Biochemist: The target is a bacteriophage HNH endonuclease: MTTEEVIEAIKTNKKYKIYKSREFRTLRLQVLKTFHYECQRCKESNKITPAVLVHHVQKVTKHPELAFEEFYIDKNGIKQRNLIPLCKECHEAIHHRYGFRPNQTKSEQNFINEERW

The starting antibody Fv is: VH: EVQLQESGPSLVKPSQTLSLTCSVTGDSITSLQWSWIRKFPGNKLEYMGYIDKYGATYYHPSLKSRISITRDTSKNQYYLQLNSVTTEDTATYYCARNGFQYWGQGTSVTVSS VL: DIVLTQSPATLSVTPGDSVSLSCRASQSVRNYLHWYQQKSHESPRLLIKYASQSVSGIPSRFSGSGSGTDFTLSINSVETEDFGMYFCQQDRGRNYTFGGGTKLEIK

Computed backbone of the complex, before any changes:
């Protein structure tokens, strides 16, 4: 998908096209494998938790050009990771969606909640 | 201020493993990405690989079977291992932080019988 | 991998001349393109970051332009200290690559 197609998907409330795309699904698998399927926020607290999704640090709605970028350049000119493996609990804590754990793993369709940040 | 210094042997025999150390002061090696680059005779630069702040490594495809980049966070050091060297691995080796504003002095390594 | 092709390979100039060095990428690197100078027996020195952004401590005679696949480093009024090698480098994605370099030498 081009940046223009990403912008159009956002405008038409079809953000699921981004997350269901072959481009994103391929990139998500690469990122998960790179981190041995471990949640990176849990790892910062010395806890080993399986990652089930990949989170965009730079919101797709604000930075559609970064939708398929593993890295971004911050305001200080430093290359930072844009795609972070997370467990469902850490992802929900970022979005403040749930105060409890659902009994199922995050599906690709749950990406709608990331877009509201 | 950030400083990087390479250390290791200046001469390695063919088929052996080249092992280099980068010692970092003024920054933590867990904060950013840390790279190895080499310059061949004839002034060609090759990006060899890096270790990021999460410990994930990325290697140039031509080196993927021979290269290993590791770190010791307690010593604030990261390391290059290059296996099965040949005379074509003769180069000046640099360590560098991402953004490539901070480089070590470089260490000259000759691969020769 | 993204190949960076620098031209010309060698550029012979007289001090005071203004010059332009080219870097072409095999696919888009957006603005993730950086320029370095390397003099004999020294470490590379960052001149320009993100295609066109200035770097603290670098003389204003160095400037960069371009985006995507075509990039230019310009040196207005070359000084004797400017002779040496010039490299472009890209860091889009996982695999960083360097161009082959341009040698700037005295005519």
């Amino acid at each position: 998908m081009t940046t223009e197609e990403v912008i159009e998907a956002i405008k038409t409330n079809k953000k699921y096209k981004i997350y269901k795309s072959r481009e994103f699904r391929t990139l998500r698998l690469q990122v998960l494998k790179t981190f041995h399927y471990e949640c990176q926020r849990c790892k910062e607290s010395n806890k080993i938790t399986p990652a089930v999704l990949v989170h965009h640090v730079q919101k797709v709605t604000k930075h559609p050009e970064l939708a398929f970028e593993e890295f971004y350049i911050d305001k200080n000119g430093i290359k930072q990771r844009n795609l972070i493996p997370l467990c469902k609990e850490c992802h929900e804590a970022i979005h403040h969606r749930y105060g409890f754990r659902p009994n199922q793993t995050k599906s690709e369709q749950n990406f709608i909640n990331e877009e509201r940040w | 201020e950030v400083q990087l210094q390479e250390s290791g042997p200046s001469l390695v025999k063919p088929s052996q493993t080249l092992s280099l150390t980068c010692s970092v002061t003024g920054d933590s090696i867990t904060s950013l990405q840390w790279s190895w680059i080499r310059k061949f005779p004839g002034n060609k630069l090759e990006y060899m690989g890096y270790i990021d702040k999460y410990g994930a490594t990325y290697y140039h495809p031509s080196l993927k079977s021979r290269i290993s980049i590791t770190r010791d966070t307690s010593k604030n050091q990261y390391y290059l291992q290059l296996n099965s060297v040949t005379t074509e691995d003769t180069a000046t080796y640099y360590c560098a932080r991402n953004g490539f504003q901070y480089w070590g002095q470089g260490t000259s390594v000759t691969v020769s019988s | 991998d993204i190949v960076l092709t620098q031209s010309p390979a060698t550029l012979s100039v007289t001090p005071g001349d203004s010059v332009s060095l080219s870097c072409r990428a095999s696919q888009s690197v957006r603005n993730y393109l950086h320029w370095y100078q390397q003099k004999s027996h020294e470490s590379p020195r960052l001149l320009i970051k993100y295609a066109s952004q200035s770097v603290s401590g670098i003389p204003s005679r160095f400037s960069g332009s371009g985006s995507g696949t075509d990039f230019t480093l310009s040196i207005n009024s070359v000084e004797t200290e400017d002779f040496g090698m010039y490299f472009c480098q890209q860091d889009r994605g996982r695999n960083y690559t360097f161009g082959g370099g341009t040698k700037l030498e005295i005519k």

Structural biologist: Every structure and binding outcome here comes from computation rather than measurement.

Biochemist: Numbering runs sequentially along each chain, with H: for heavy, L: for light and no prefix for the target. What does H:p.Tyr58Met + H:p.Asn98Asp + L:p.Tyr50Asp + L:p.Asp91Ser do?

Structural biologist: Predicted affinity falls, so the starting design stays. Originally, H:Tyr58 touches Thr34 and hydrogen-bonds to Arg81, while L:Tyr50 touches Ile73 and hydrogen-bonds to the Gly77 backbone. H:Asn98 grazes Lys79, which bonds to the L:Asp91 backbone. The variant cannot be placed reliably, and no single mutation can be blamed.

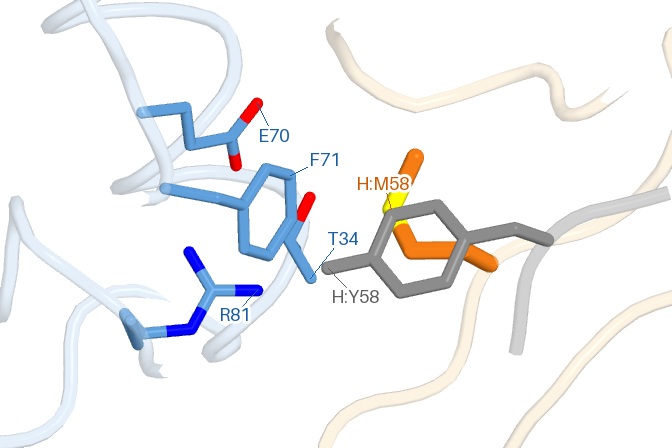
H:p.Tyr58Met, with the old side chain gray, the new one orange, and target residues Thr34 and Arg81 blue. Dashes in these pictures mark polar contacts in a single prediction; the text follows the consensus of the predictions, so the two can differ.

Biochemist: What about H:p.Ala56Pro, in CDR-H2?

Structural biologist: Predicted affinity rises, making this the best design so far. Alanine rests against Phe35; proline reaches both Phe35 and Thr34. Its ring probably covers more of that helical surface and may steady the loop.

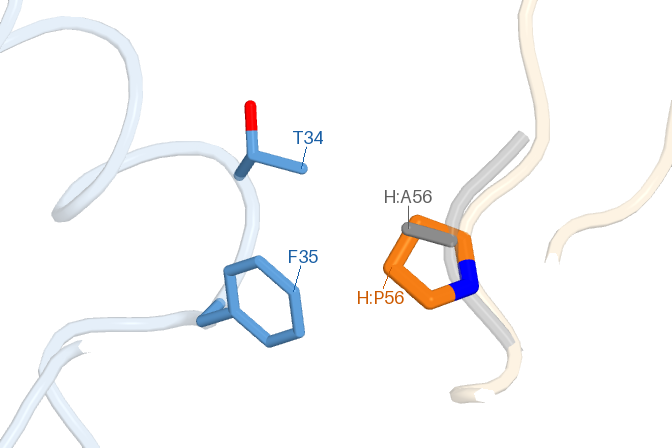
H:p.Ala56Pro beside Thr34 and Phe35.

Biochemist: On that background, how does H:p.Asn98Gln fare in CDR-H3?

Structural biologist: Predicted affinity holds about level, so asparagine stays. Where asparagine only skims Ile78 and Lys79, the longer glutamine lies against Lys79 and hydrogen-bonds to its backbone. Packing against Lys79 also shifts from L:Tyr96 to L:Tyr32. The added contacts bring no evident benefit.

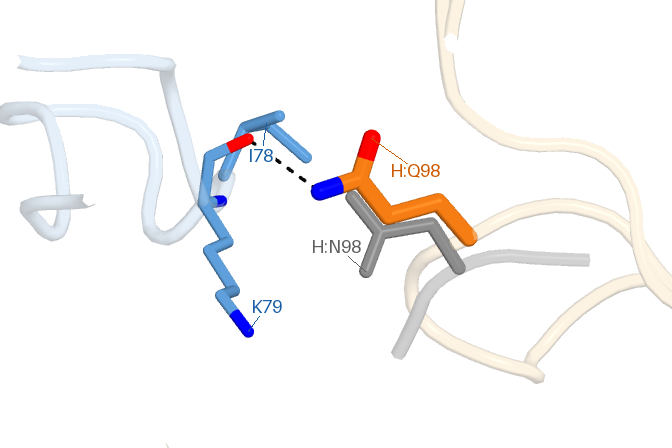
H:p.Asn98Gln beside Ile78 and Lys79.

Biochemist: And L:p.Arg94Gln, in CDR-L3?

Structural biologist: Predicted affinity falls sharply, and the mutation is dropped. Arginine touches Gln30, hydrogen-bonds to Thr34 and forms a salt bridge with Glu70, despite the positive Arg81 nearby. Glutamine gives no trustworthy model of the complex. Being shorter and neutral, it probably cannot replace those interactions.

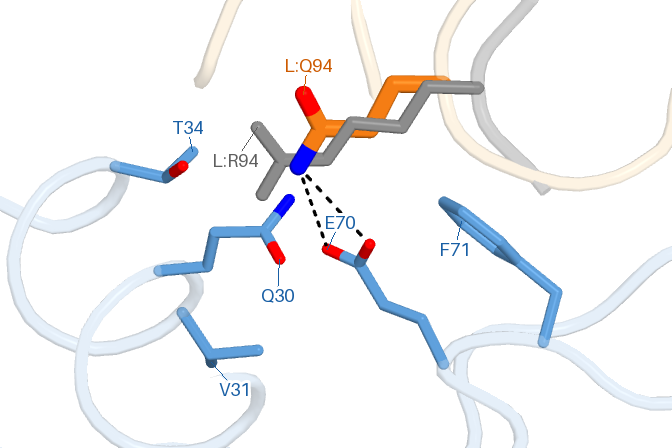
L:p.Arg94Gln with Gln30, Thr34 and Glu70.

Biochemist: The next step is L:p.Asp91Ser, in the same loop.

Structural biologist: That brings a fall in predicted affinity, so aspartate remains. Both residues hydrogen-bond to Lys79 through their own backbone, so the contacts don't explain it. Aspartate's charge may attract the lysine at longer range.

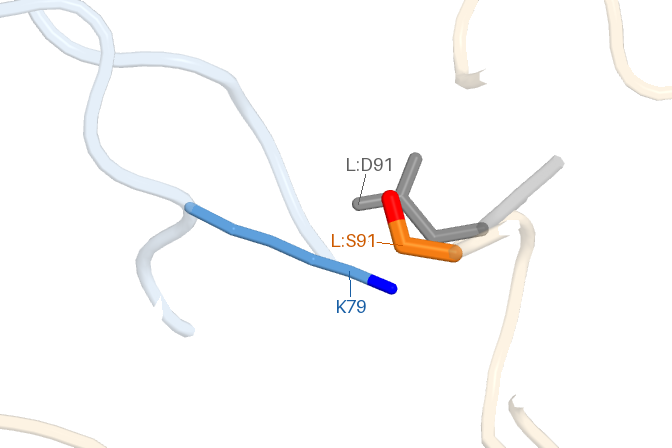
L:p.Asp91Ser next to Lys79.

Biochemist: What happens with H:p.Tyr54Phe + L:p.Arg30Lys + L:p.Arg92Tyr?

Structural biologist: Predicted affinity rises, and all three carry forward. In CDR-H2, H:Phe54 keeps tyrosine's contacts with Phe35 and Arg81 and adds Ile84, Asn110 and Phe111. Without the hydroxyl, the ring may settle better into this largely hydrophobic patch. Its neighbor H:Lys53 gains a hydrogen bond to Asn110.

In CDR-L1, L:Lys30 preserves a salt bridge to Glu69, while L:Tyr92 replaces another with a hydrogen bond and packing. L:Tyr32 also takes over from L:Tyr96 in lying against Lys79. The credit belongs to the combination.

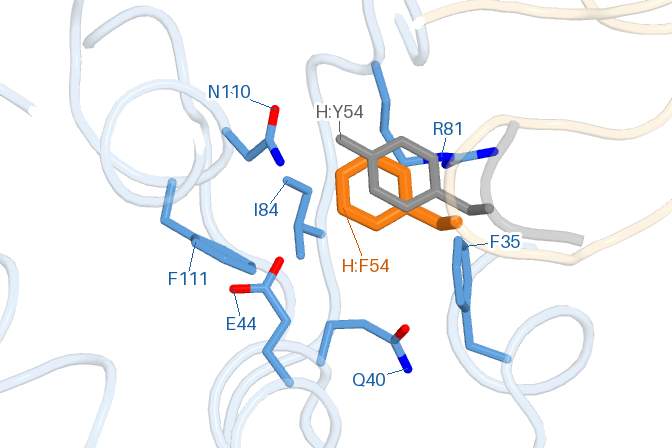
H:p.Tyr54Phe among Phe35, Arg81, Ile84, Asn110 and Phe111.

Biochemist: And L:p.Tyr32Trp + L:p.Tyr92Asp + L:p.Tyr96Glu?

Structural biologist: There is a steep fall in predicted affinity, and none is kept. L:Trp32 retains Ile73 but trades Lys79 for Phe71. L:Asp92 loses tyrosine's hold on Glu69, which may repel it. L:Glu96 turns a hydrogen bond with Lys79 into a salt bridge, and L:Asp91 likewise swaps its backbone bond for one. The new charge pairs apparently cannot offset the losses.

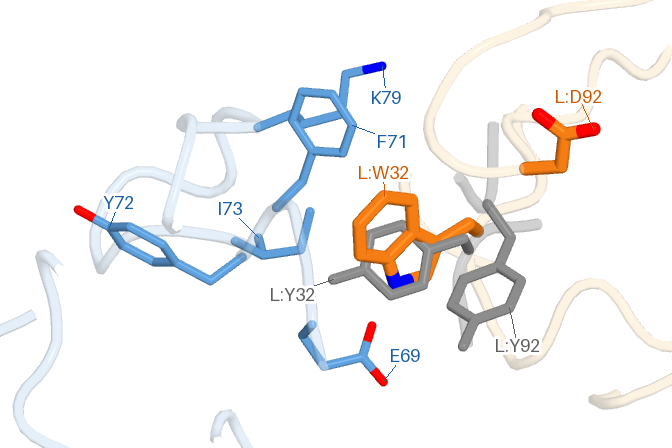
L:p.Tyr32Trp + L:p.Tyr92Asp with Glu69, Phe71, Ile73 and Lys79.

Biochemist: How does L:p.Arg94Thr compare with the best design so far?

Structural biologist: Predicted affinity falls, so arginine stays. Threonine touches Phe71 but gives up Gln30, Thr34 and the Glu70 salt bridge, and L:Tyr92 loses its hydrogen bond to Glu69. Together with the glutamine result, this suggests the position needs both reach and positive charge.

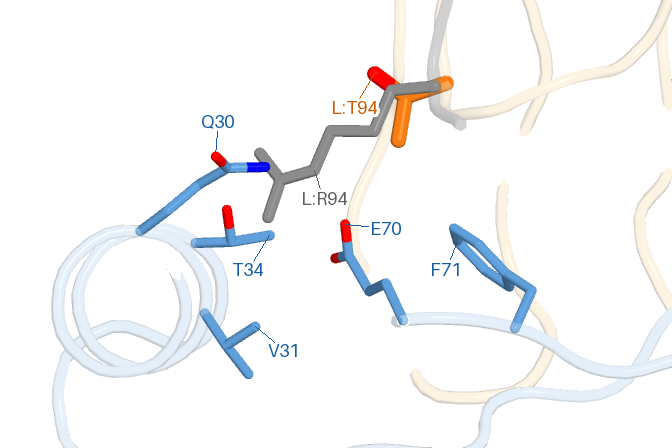
L:p.Arg94Thr with Gln30, Thr34, Glu70 and Phe71.

Biochemist: What about L:p.Tyr50Leu, in CDR-L2?

Structural biologist: Here predicted affinity rises, and leucine is adopted. Tyrosine lies against Ile73 and Gly77 and hydrogen-bonds to the Gly77 backbone; leucine keeps only Ile73. Losing contacts doesn't explain a gain, though a smaller aliphatic side chain may fit more comfortably against the isoleucine.

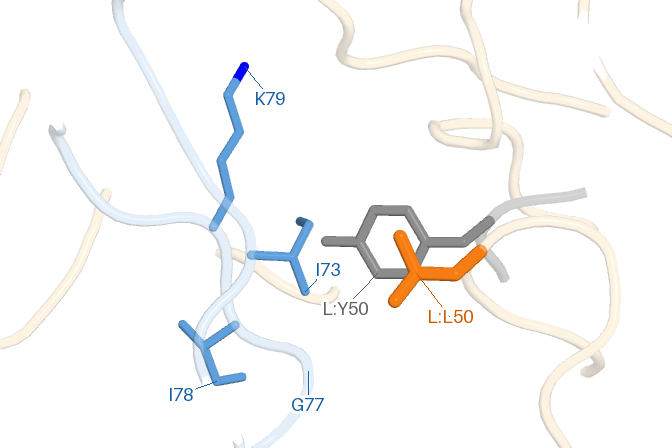
L:p.Tyr50Leu beside Ile73 and Gly77.

Biochemist: And L:p.Tyr32Phe, in CDR-L1?

Structural biologist: With this mutation predicted affinity falls, so tyrosine is retained. Phenylalanine still meets Ile73 but loses Lys79, and L:Tyr92 stops packing against Glu69. The hydroxyl may help position the ring against Lys79, a contact tryptophan also lacks.

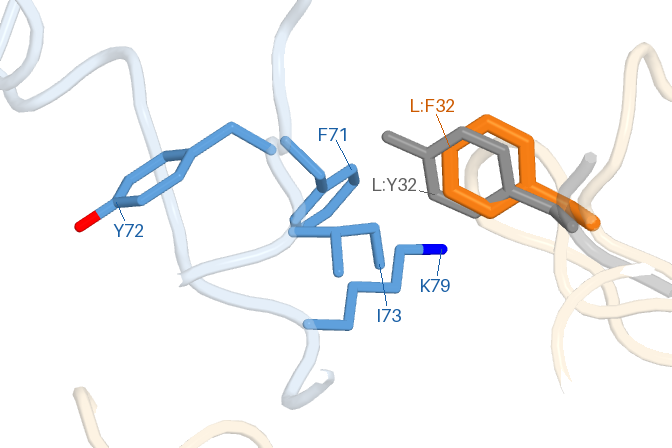
L:p.Tyr32Phe beside Ile73 and Lys79.

Biochemist: What does H:p.Asn98Gln do in the present design?

Structural biologist: Predicted affinity is essentially unchanged, and glutamine is left out. Asparagine now makes the hydrogen bond to the Lys79 backbone itself. Glutamine merely repeats it, while H:Phe54 loses touch with Ile84.

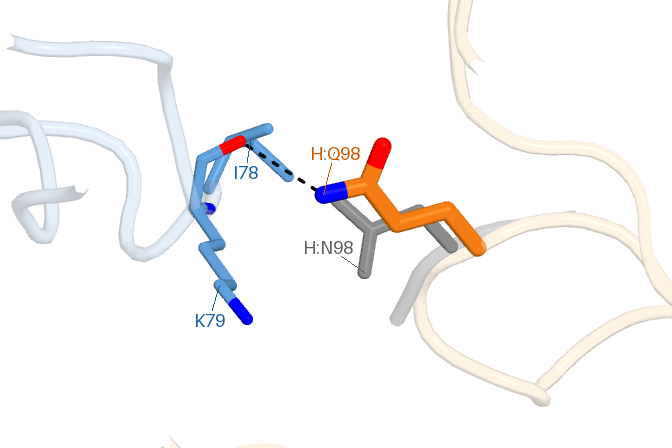
H:p.Asn98Gln with Ile78 and Lys79.

Biochemist: Then H:p.Gln33Glu, in CDR-H1?

Structural biologist: It leaves predicted affinity about where it is, so the best design so far stands. Glutamine grazes Phe71; glutamate grazes Phe71 and Lys79 without forming a salt bridge. L:Leu50 picks up Gly77. The new charge seems too loosely engaged to matter.

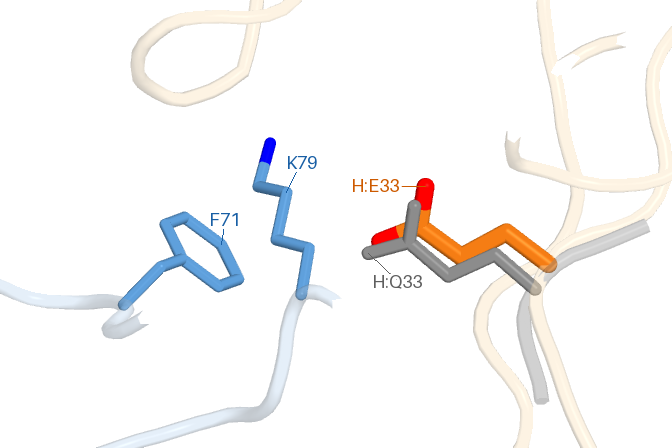
H:p.Gln33Glu near Phe71 and Lys79.

Biochemist: How about H:p.Gln33Glu + H:p.Tyr58Phe + L:p.Leu33Phe + L:p.Asn95Ser?

Structural biologist: This step gives a rise in predicted affinity, and all four are kept. H:Glu33 again only brushes the target. In CDR-H2, H:Phe58 stays against Thr34 but loses the hydrogen bond to Arg81. Neither light-chain position makes lasting contact, before or after. Elsewhere, H:Leu32 gains packing with Ile78, and L:Leu50 with Gly77. Subtle loop adjustments may be responsible, since the mutated residues' own contacts offer no explanation.

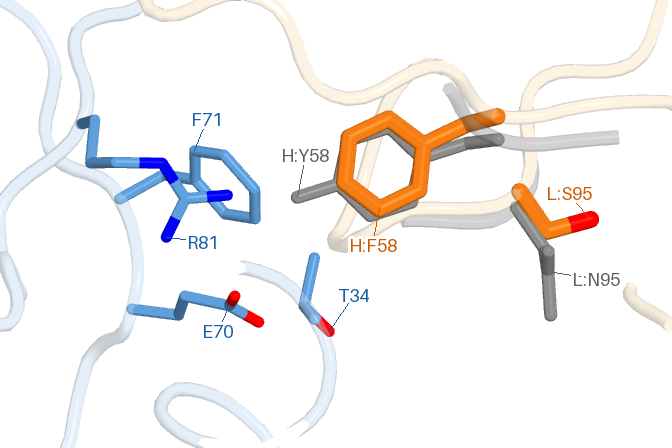
H:p.Tyr58Phe + L:p.Asn95Ser with Thr34, Glu70, Phe71 and Arg81.

Biochemist: And H:p.Pro56Phe + L:p.Tyr32Phe + L:p.Lys49Asp + L:p.Asp91Glu?

Structural biologist: Predicted affinity falls a long way, and the set is discarded. Beforehand, H:Pro56 sits against Thr34 and Phe35, L:Tyr32 meets Ile73 and Lys79, the L:Asp91 backbone bonds to Lys79, and framework residue L:Lys49 skims Asn76. The variant has no dependable binding geometry. L:p.Tyr32Phe is unfavorable alone and may contribute, but the others' shares are unknown.

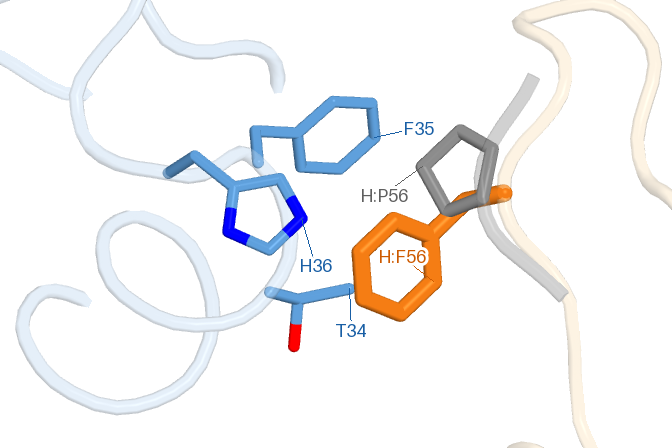
H:p.Pro56Phe, laid onto the earlier design's pose, beside Thr34, Phe35 and His36.

Biochemist: What does H:p.Asn98Gln give on this background?

Structural biologist: No appreciable change in predicted affinity, so asparagine stays. Either amide hydrogen-bonds to the Lys79 backbone. With glutamine, H:Leu32 loses Ile78, while L:Arg94 is no longer close to the like-charged Arg81; those effects may cancel.

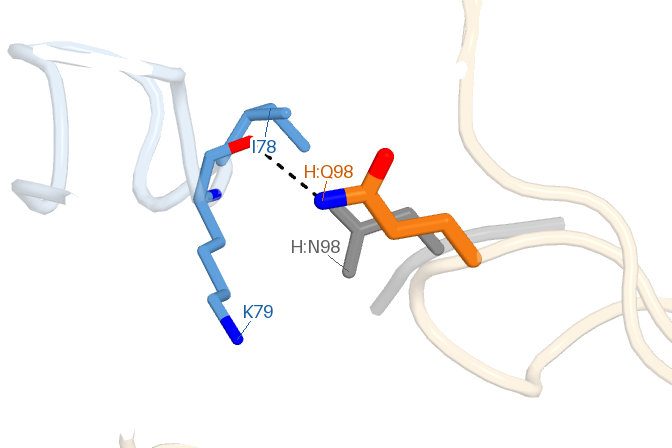
H:p.Asn98Gln near Ile78 and Lys79.

Biochemist: Which design is best overall?

Structural biologist: The one carrying H:p.Gln33Glu + H:p.Tyr54Phe + H:p.Ala56Pro + H:p.Tyr58Phe + L:p.Arg30Lys + L:p.Leu33Phe + L:p.Tyr50Leu + L:p.Arg92Tyr + L:p.Asn95Ser. Its predicted affinity is far above the start's, and its interface is modelled with moderate confidence.

Its sequence is: VH: EVQLQESGPSLVKPSQTLSLTCSVTGDSITSLEWSWIRKFPGNKLEYMGYIDKFGPTFYHPSLKSRISITRDTSKNQYYLQLNSVTTEDTATYYCARNGFQYWGQGTSVTVSS VL: DIVLTQSPATLSVTPGDSVSLSCRASQSVKNYFHWYQQKSHESPRLLIKLASQSVSGIPSRFSGSGSGTDFTLSINSVETEDFGMYFCQQDYGRSYTFGGGTKLEIK

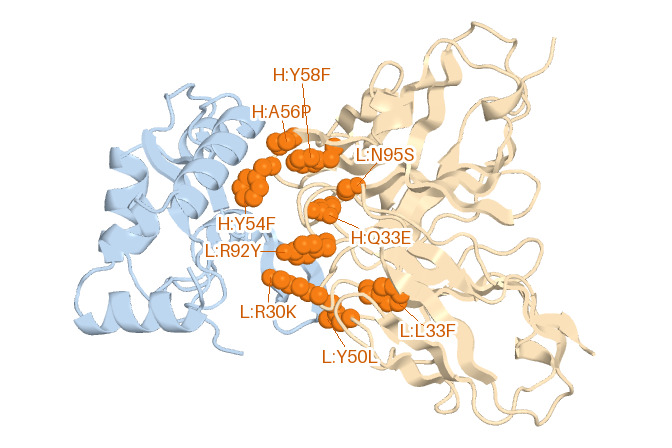
The whole final complex, with the target pale blue, the binder pale orange and side chains that differ from the start as orange spheres.

Biochemist: So what does this target want from a binder?

Structural biologist: The predictions favor nonpolar rings in CDR-H2: H:Pro56 against Thr34 and Phe35, H:Phe54 among Phe35, Ile84 and Phe111, and H:Phe58 against Thr34. Of these, only proline's benefit is isolated. Alongside them, H:Asp52 pairs with Arg81, and H:Lys53 hydrogen-bonds to Gln80 and Asn110.

On the light chain, they favor long, positive side chains facing the acidic pair, with L:Arg94 at Glu70 and L:Lys30 at Glu69. Ile73 suits the aliphatic L:Leu50 together with L:Tyr32. That tyrosine also helps surround Lys79, as do L:Asp91, L:Gly93, L:Tyr96 and H:Asn98, where glutamine serves about equally.

They argue against replacing L:Arg94 with a shorter neutral residue, removing the L:Tyr32 hydroxyl, or swapping L:Asp91 for serine. Trading interface tyrosines for acids also looks unfavorable, though that evidence comes only from combinations. An extra hydrogen bond or salt bridge is no guarantee that predicted affinity rises.